Designing a nanobody against a Faecalibacillus FMN reductase-like protein

The target is an NADPH-dependent FMN reductase-like domain-containing protein from Faecalibacillus: MIIKSTKKLLHINGDHYNEKKTTMKIYKQLKLEIKKRYYLEEIFIDDSYLNFINNCIGCKTCFKTGNCIYDNKDGIIEIKNKLLGADIIVISTPIFIDNISGNLKTLFDRLSYWFHTMPLKGKKCILIISTYRTGINEVSNYLYKICSYLGLEVVGLITSDYKTTKNVLCNEIDISLDYLETGLLKKCTNVAYSDYIYNLYDKLYKDMLKNNLITFELAYWCKLHQ

The starting binder is a nanobody, numbered sequentially rather than by an antibody scheme: EVQLVESGGGLVQPGRSLTLSCAASGSYYVGDPMGWYRQAPGKQRELVAAILLERADYADSVKGRFTISRDNAKNSIYLQMNSLRPEDTALYYCARVEYRYSNKTYWGQGTQVTVSS

Modelled complex:
Amino acid sequence: MIIKSTKKLLHINGDHYNEKKTTMKIYKQLKLEIKKRYYLEEIFIDDSYLNFINNCIGCKTCFKTGNCIYDNKDGIIEIKNKLLGADIIVISTPIFIDNISGNLKTLFDRLSYWFHTMPLKGKKCILIISTYRTGINEVSNYLYKICSYLGLEVVGLITSDYKTTKNVLCNEIDISLDYLETGLLKKCTNVAYSDYIYNLYDKLYKDMLKNNLITFELAYWCKLHQ
Amino acid sequence: EVQLVESGGGLVQPGRSLTLSCAASGSYYVGDPMGWYRQAPGKQRELVAAILLERADYADSVKGRFTISRDNAKNSIYLQMNSLRPEDTALYYCARVEYRYSNKTYWGQGTQVTVSS
């Protein structure tokens, strides 16, 4: 008998809440896979919370005191407490005008003093970014950077646009779950991480074979690992 | 179009250190795996280290001696090579794999590392 641990999962969704939105469809698929490994205590924050957070006014009081002047006026304390209490944080956003949603930007602005104190350091984070046409690379790079400044360990980056295949999406979810389980090691390696990289490159080289991309590395991989 | 430019190679004595750099130009995406490969004369190219997001992995032969890192502000990855040995002598290549759209590996031109007395 294997006893699954319980994890607190916080989902912050910058999109307008709708079960049919791509962000929610991806999140539901991801959640089903996480539930195979953990019991979840799920907390959901969407535009019904985010849209009522006051914009940062740039007063810098939070850098001096550790508190924003709006902390007791707009519900951000509840969001901060949920972030601090989470084991796994999932942040999802559409791309609006080549950026994250405005309500997520407001939240990040209000958390800016955490870039210095990093109370979220080491918490695991999965990013979900959806658009129809463009902006995936730029917005992914930006959101990854912001989460890294908060000290979050970004273990997954799940993206969707009009060219995204089901196989790519499933691979990004699988990579995220493997990483979620093993954690981040910056200087040390072990066999478990070697297996992860092996599987990543195996998938990539098999795709190269399907597209007739013959390289020295592909021939070596096929000979050694079949 | 992505171009990868390696630097930092050279001739060093055993036991010394080097840092390799790889700068990516053009469209950069943190979701693509990047890594370092090496090829010694008469041998096949082998993976040395790889990085995806915050996760780093290493070949067994370099664990504990080499460290890969990423600087997203400079669109660069690095390989810190400590306690170098003659068997580390090789041409070192930076690579990026873009499988989402093109299934294409981008390679640098390589930087030579020679470890000898």

The target site includes a helix carrying Asn137, Asn141 and Tyr144, a strand carrying Leu157 and Thr159, and a helix carrying Glu172 and Tyr179, with loops around Asp161 and Asn190. The binder approaches mainly through its loops CDR1, CDR2 and CDR3.

All structures and binding outcomes here are predictions, with no measurements behind them. Each round edits the template, meaning the best design so far, and is judged against it.

Round 1. Binder Glu54, in CDR2, hydrogen-bonds to target Tyr144, bonds through its backbone to Tyr179 and rests against Leu184. Does Glu54→Ala leave binding intact?

Prediction: Yes, essentially untouched, and the template stays. Alanine only grazes target Tyr144 and Leu185, the binder shifts, and its Arg55 loses a backbone bond to target Tyr179. Glutamate apparently contributes little overall.

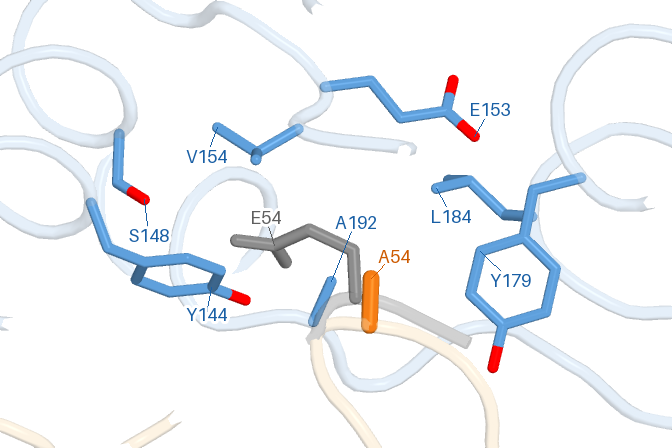
Glu54→Ala near target Tyr144 and Tyr179, with the old side chain gray, the new one orange and target residues blue. These views use one predicted model apiece and draw its polar contacts as dashes; a bond that most other predictions lack is treated as absent in the text.

Round 2. Binder Tyr29, in CDR1, lies against target Ile136, Asn137, Ser140 and Leu157, while Glu54 bonds to target Tyr144. What should we expect from Tyr29→Asn with Glu54→Phe?

Prediction: Probably greatly diminished binding, with no reliable placement of the binder. Losing a packed ring at 29 or adding a bulky one at 54 could be responsible.

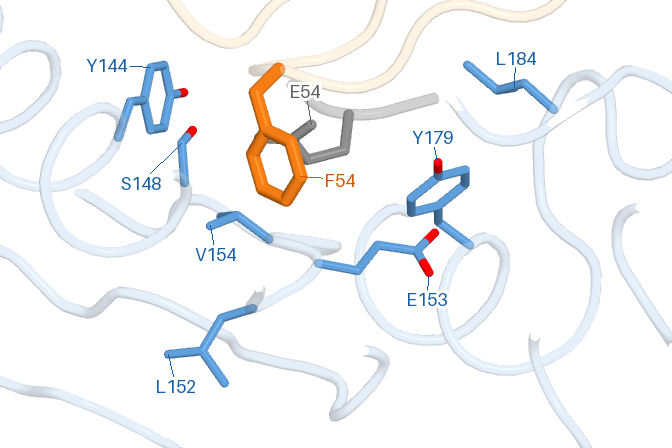
Glu54→Phe near target Tyr144, Val154 and Tyr179.

Round 3. Tyr29→His replaces that same packed ring, and Asn103→Ile changes a CDR3 residue with no steady target contact. Is this variant worth synthesizing for tighter binding?

Prediction: No, it probably binds worse. No convincing complex forms. The smaller, more polar histidine may cover the patch poorly, though its effect cannot be separated from the isoleucine's.

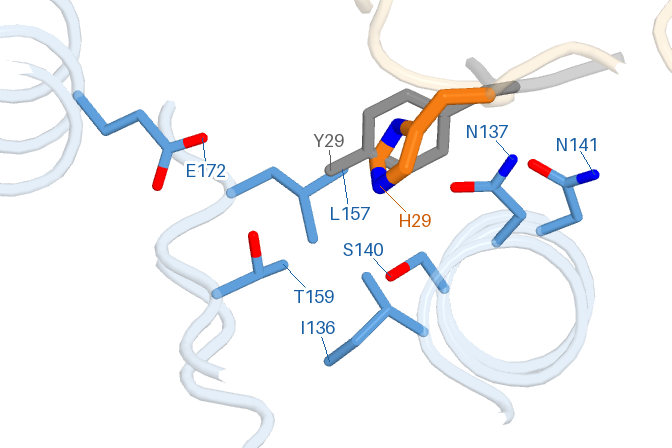
Tyr29→His, overlaid on the template's pose, near target Ile136, Asn137 and Leu157.

Round 4. Does Asn103→Gly alone, removing that unengaged side chain, preserve binding?

Prediction: Yes, at about the same level, so the template stands. The binder shifts and its Gly103 backbone bonds to target Tyr205, while Glu54 leaves target Leu184. The gain and loss may offset each other.

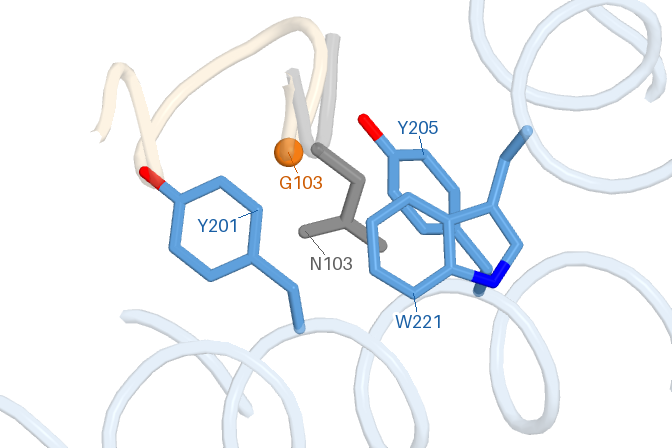
Asn103→Gly near target Tyr201, Tyr205 and Trp221, with the old binder overlaid on the new pose.

Round 5. In CDR2, Arg55 leans on target Tyr179 and bonds to it through the backbone, while Ala56 brushes target Leu184 and Leu185. What is the expected outcome of Arg55→Ile with Ala56→Leu?

Prediction: Probably diminished binding. Ile55 keeps the packing without the bond, and Leu56 meets target Asn190. In the shifted complex, binder Glu54 bonds to the target's Tyr193 backbone but leaves Leu184, and binder Tyr29 leaves target Ile136. The hydrophobic pair seems to seat the binder less well.

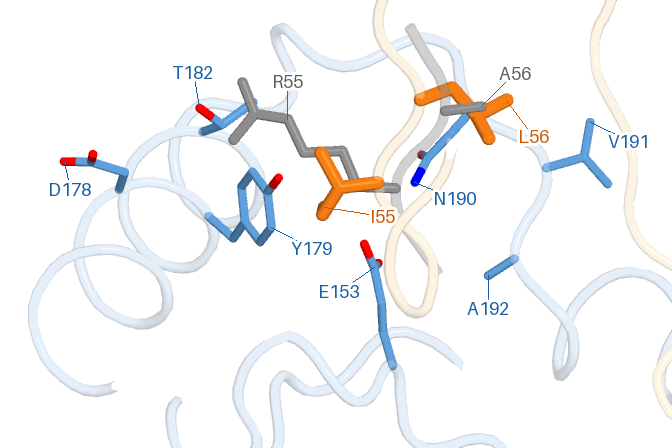
Arg55→Ile and Ala56→Leu near target Asp178, Tyr179 and Asn190.

Round 6. Tyr29→Phe removes only the hydroxyl from the ring covering target Ile136, Asn137, Ser140 and Leu157. Is it worth making for tighter binding?

Prediction: Probably not; binding looks unchanged, and tyrosine stays. Phenylalanine covers the same residues, suggesting that the ring matters more than the hydroxyl. A shift also brings CDR2 new contacts with target Asn190 and Tyr193, without evident benefit.

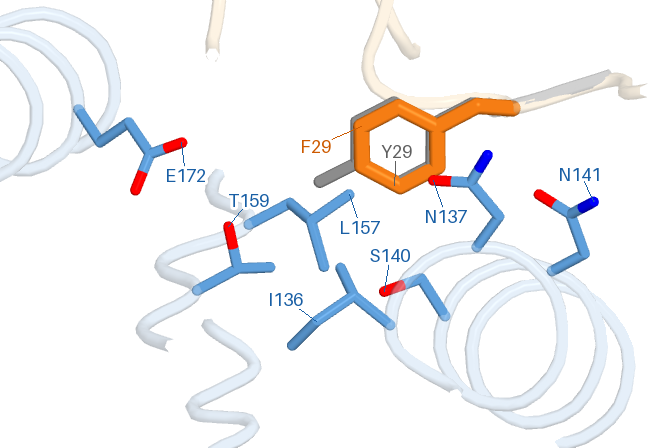
Tyr29→Phe near target Ile136, Asn137, Ser140 and Leu157.

Round 7. Glu54→Asp shortens the side chain that reaches target Tyr144 and Leu184 by one carbon. Does binding survive?

Prediction: Yes, and it improves, making this the template. Asp54 keeps the bond to target Tyr144, nestles against Tyr144, Glu153, Val154 and Ala192, and bonds to the backbones of Val154 and Tyr193. As the binder shifts, its Val30 meets target Ser140 and its Leu52 meets target Tyr179, though its Arg55 loses the backbone bond. Since alanine merely matches glutamate, the advantage probably lies in holding a carboxylate at a better distance.

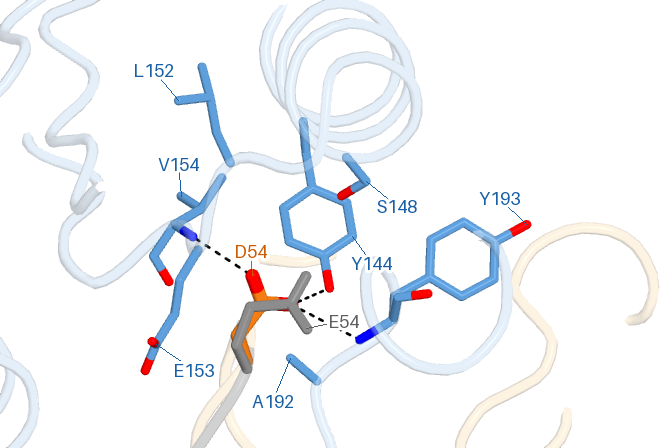
Glu54→Asp near target Tyr144, Val154 and Tyr193.

Round 8. Binder Arg100, in CDR3, now hydrogen-bonds to target Thr159 and Thr164 and forms salt bridges with Asp161 and Glu172. What should Arg100→Leu do to binding?

Prediction: Probably diminish it sharply. The binder finds no dependable position, plausibly because leucine can neither pair with those acids nor donate side-chain hydrogen bonds.

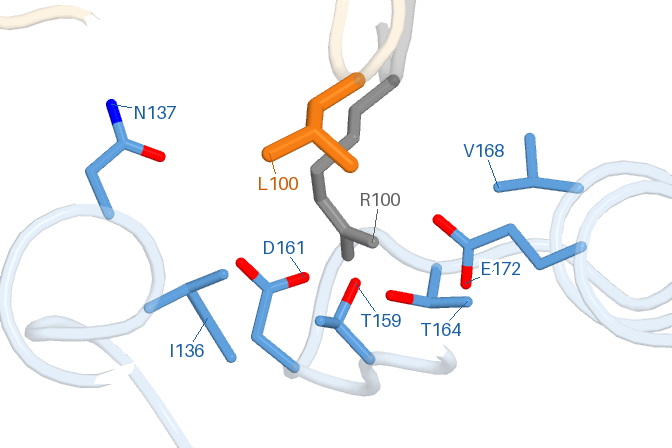
Arg100→Leu, overlaid on the template's pose, near target Thr159, Asp161 and Glu172.

Round 9. Binder Val30, in CDR1, sits against target Ser140 and Tyr144, its backbone bonded to Asn141. Is Val30→Leu worth synthesizing?

Prediction: No, it probably binds worse. Leucine touches target Asn141 and Tyr144, but the backbone bonds from binder positions 28 and 30 to Asn141 disappear. Binder Tyr29 trades target Asn137 and Ser140 for Thr159 and Glu172. The longer side chain may lever CDR1 away from the helix.

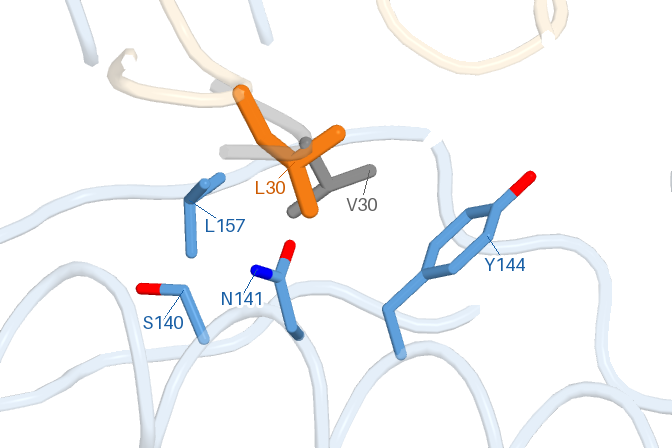
Val30→Leu near target Ser140, Asn141 and Tyr144.

Round 10. Binder Leu53, in CDR2, tucks against target Tyr144, Gly156 and Leu157. Does Leu53→Gln leave binding intact?

Prediction: No, it impairs binding severely, leaving no trustworthy complex. A polar amide is probably costly to bury on this largely nonpolar surface between helix and strand.

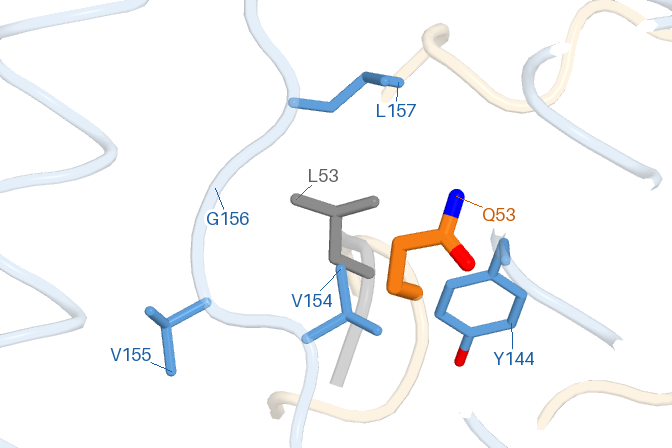
Leu53→Gln, overlaid on the template's pose, near target Tyr144, Gly156 and Leu157.

Round 11. Arg100→Gln puts a neutral, polar side chain where arginine pairs with target Asp161 and Glu172. What outcome do we expect?

Prediction: Probably much weaker binding, with the binder's placement uncertain. Glutamine can hydrogen-bond where leucine cannot, so polarity alone appears insufficient.

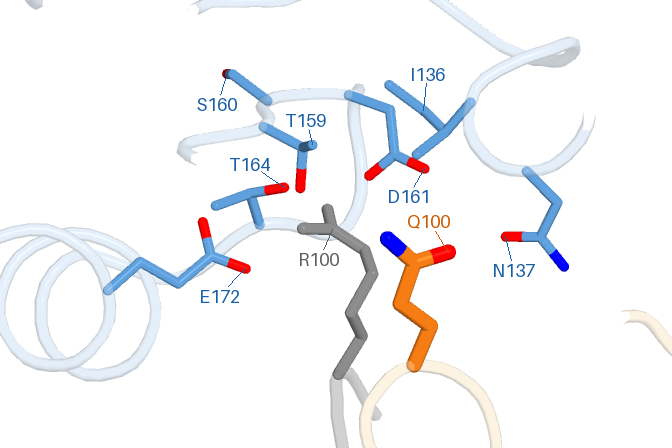
Arg100→Gln, overlaid on the template's pose, near target Asp161, Thr164 and Glu172.

Round 12. Arg100→Asn offers a shorter amide to the same target acids and threonines. Is it worth making?

Prediction: No, it probably binds far worse, and no reliable arrangement emerges. Leucine, glutamine and asparagine all lack arginine's charge and reach, and either or both may matter.

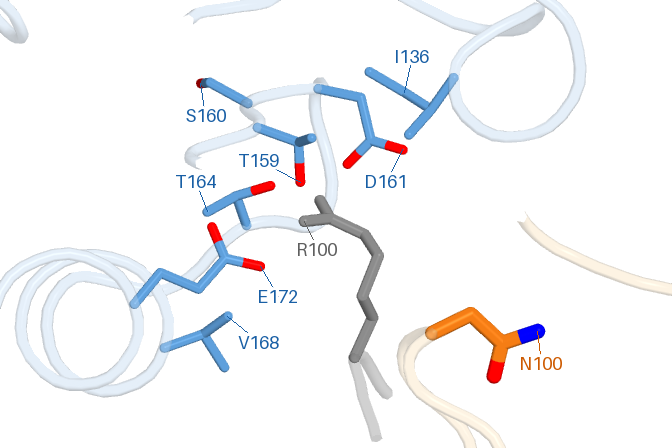
Arg100→Asn, overlaid on the template's pose, near target Thr159, Asp161 and Glu172.

Round 13. Val30→Tyr places an aromatic ring where valine meets target Ser140 and Tyr144. Does binding hold?

Prediction: No, it falls steeply, with no credible docking. Together with the leucine result, this suggests little spare room against the helix.

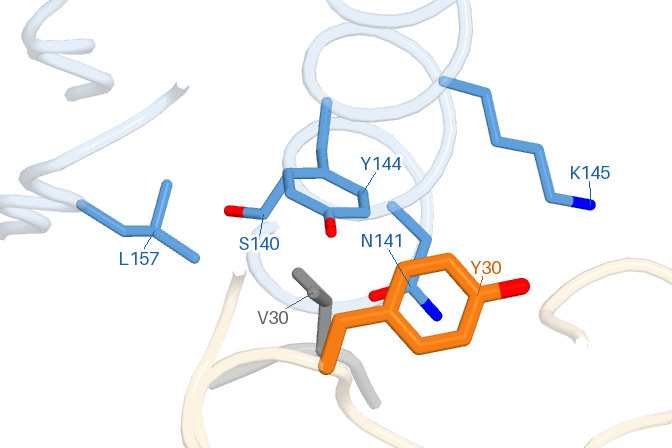
Val30→Tyr near target Asn141, Tyr144 and Lys145.

Round 14. Binder Asp32, in CDR1, has no lasting target contact, while Leu52, in CDR2, rests on target Tyr179. What is the expected outcome of Asp32→Tyr with Leu52→Gln?

Prediction: Probably improved binding, and both edits enter the template. Gln52 keeps the packing and adds a hydrogen bond to target Tyr179, whose hydroxyl suits an amide, while Tyr32 remains unengaged. Binder Tyr99 gains packing with target Val168 and a bond to Glu172, and binder Val30 leaves target Ser140. The new bonds may help, but neither edit can be credited alone.

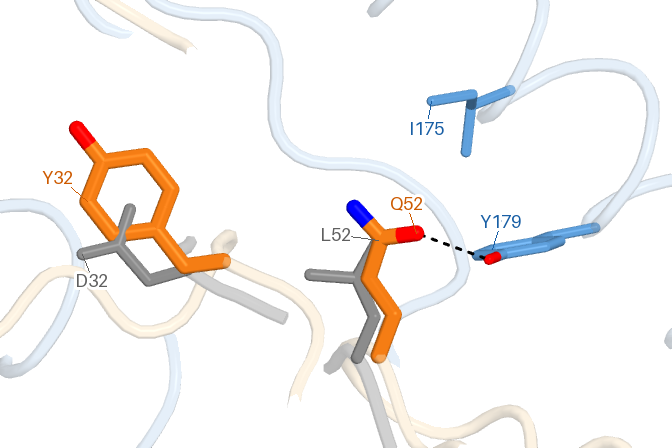
Leu52→Gln and Asp32→Tyr, with target Ile175 and Tyr179.

Round 15. Binder Val97, in CDR3, makes no steady contact with the target. Is Val97→Met worth synthesizing for tighter binding?

Prediction: Yes, likely worth it, and it becomes the template. Methionine makes no steady contact either. Binder Arg100 gains a bond to target Asn137, and binder Gln52 loses its bond to target Tyr179. Binder Asp54 settles against target Tyr193 while giving up Glu153 and the Val154 backbone. These exchanges do not clearly explain the gain; methionine may influence loop shape.

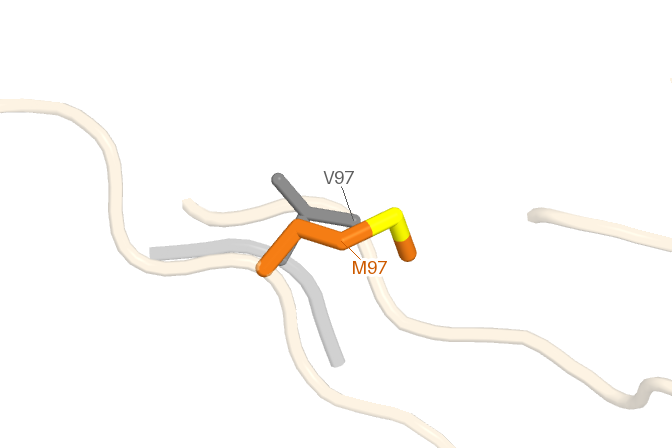
Val97→Met, with no target residue close enough to draw.

Round 16. Binder Tyr28, in CDR1, lies against target Asn141 and bonds to it through the backbone, while the backbone of binder Ala56 now bonds to target Asn190. Does Tyr28→His with Ala56→Leu leave binding intact?

Prediction: No, it impairs binding greatly. His28 keeps its bond but loses the packing, and Leu56 trades its bond for contact with target Val191. Binder Val30 and Asp54 regain earlier contacts, but Asp54 loses its packing with target Tyr193, Arg55 its salt bridge with target Asp178, and Tyr99 its contact with target Val168. Leu56 also features in round 5, which casts suspicion on it, though it is never tested alone.

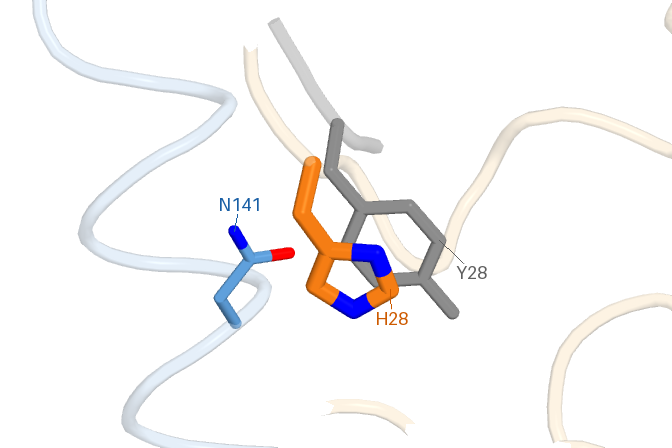
Tyr28→His beside target Asn141.

The best design carries Asp32→Tyr, Leu52→Gln, Glu54→Asp and Val97→Met. It has a confidently modelled interface and is predicted to bind far better than the starting nanobody.

Its sequence is: EVQLVESGGGLVQPGRSLTLSCAASGSYYVGYPMGWYRQAPGKQRELVAAIQLDRADYADSVKGRFTISRDNAKNSIYLQMNSLRPEDTALYYCARMEYRYSNKTYWGQGTQVTVSS

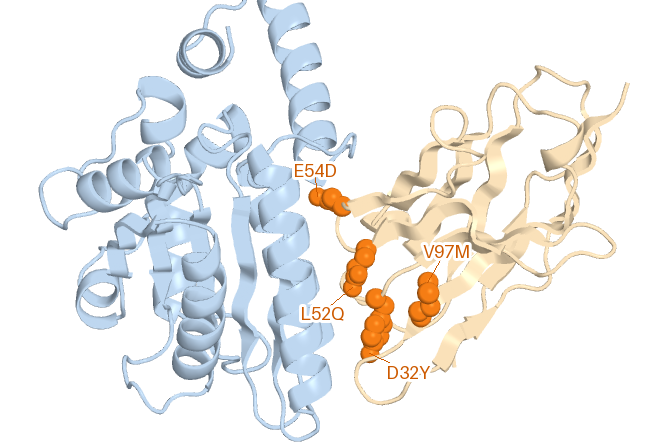
The final complex, with the target pale blue, the binder pale orange and side chains that differ from the start as orange spheres.

What, then, does this target want? Along its Asn137 to Tyr144 helix and the neighbouring strand, the predictions favor a binder with tyrosine or phenylalanine at 29, compact valine at 30 and hydrophobic leucine at 53, with the CDR1 backbone bonded to target Asn141. At 54 they favor a short acid linking target Tyr144 to the Tyr193 backbone. At 100 they favor arginine, although its final partner is target Asn137, with binder Tyr99 and Tyr101 engaging target Glu172 and Asp161. They also favor Met97, and Tyr32 with Gln52 as a pair.

The predictions argue against extra bulk at binder position 30, a polar amide at 53 and shorter, neutral side chains at 100. Less certainly, because those edits come in pairs, they discourage smaller polar residues at 28 and 29 and large hydrophobic ones at 54 through 56.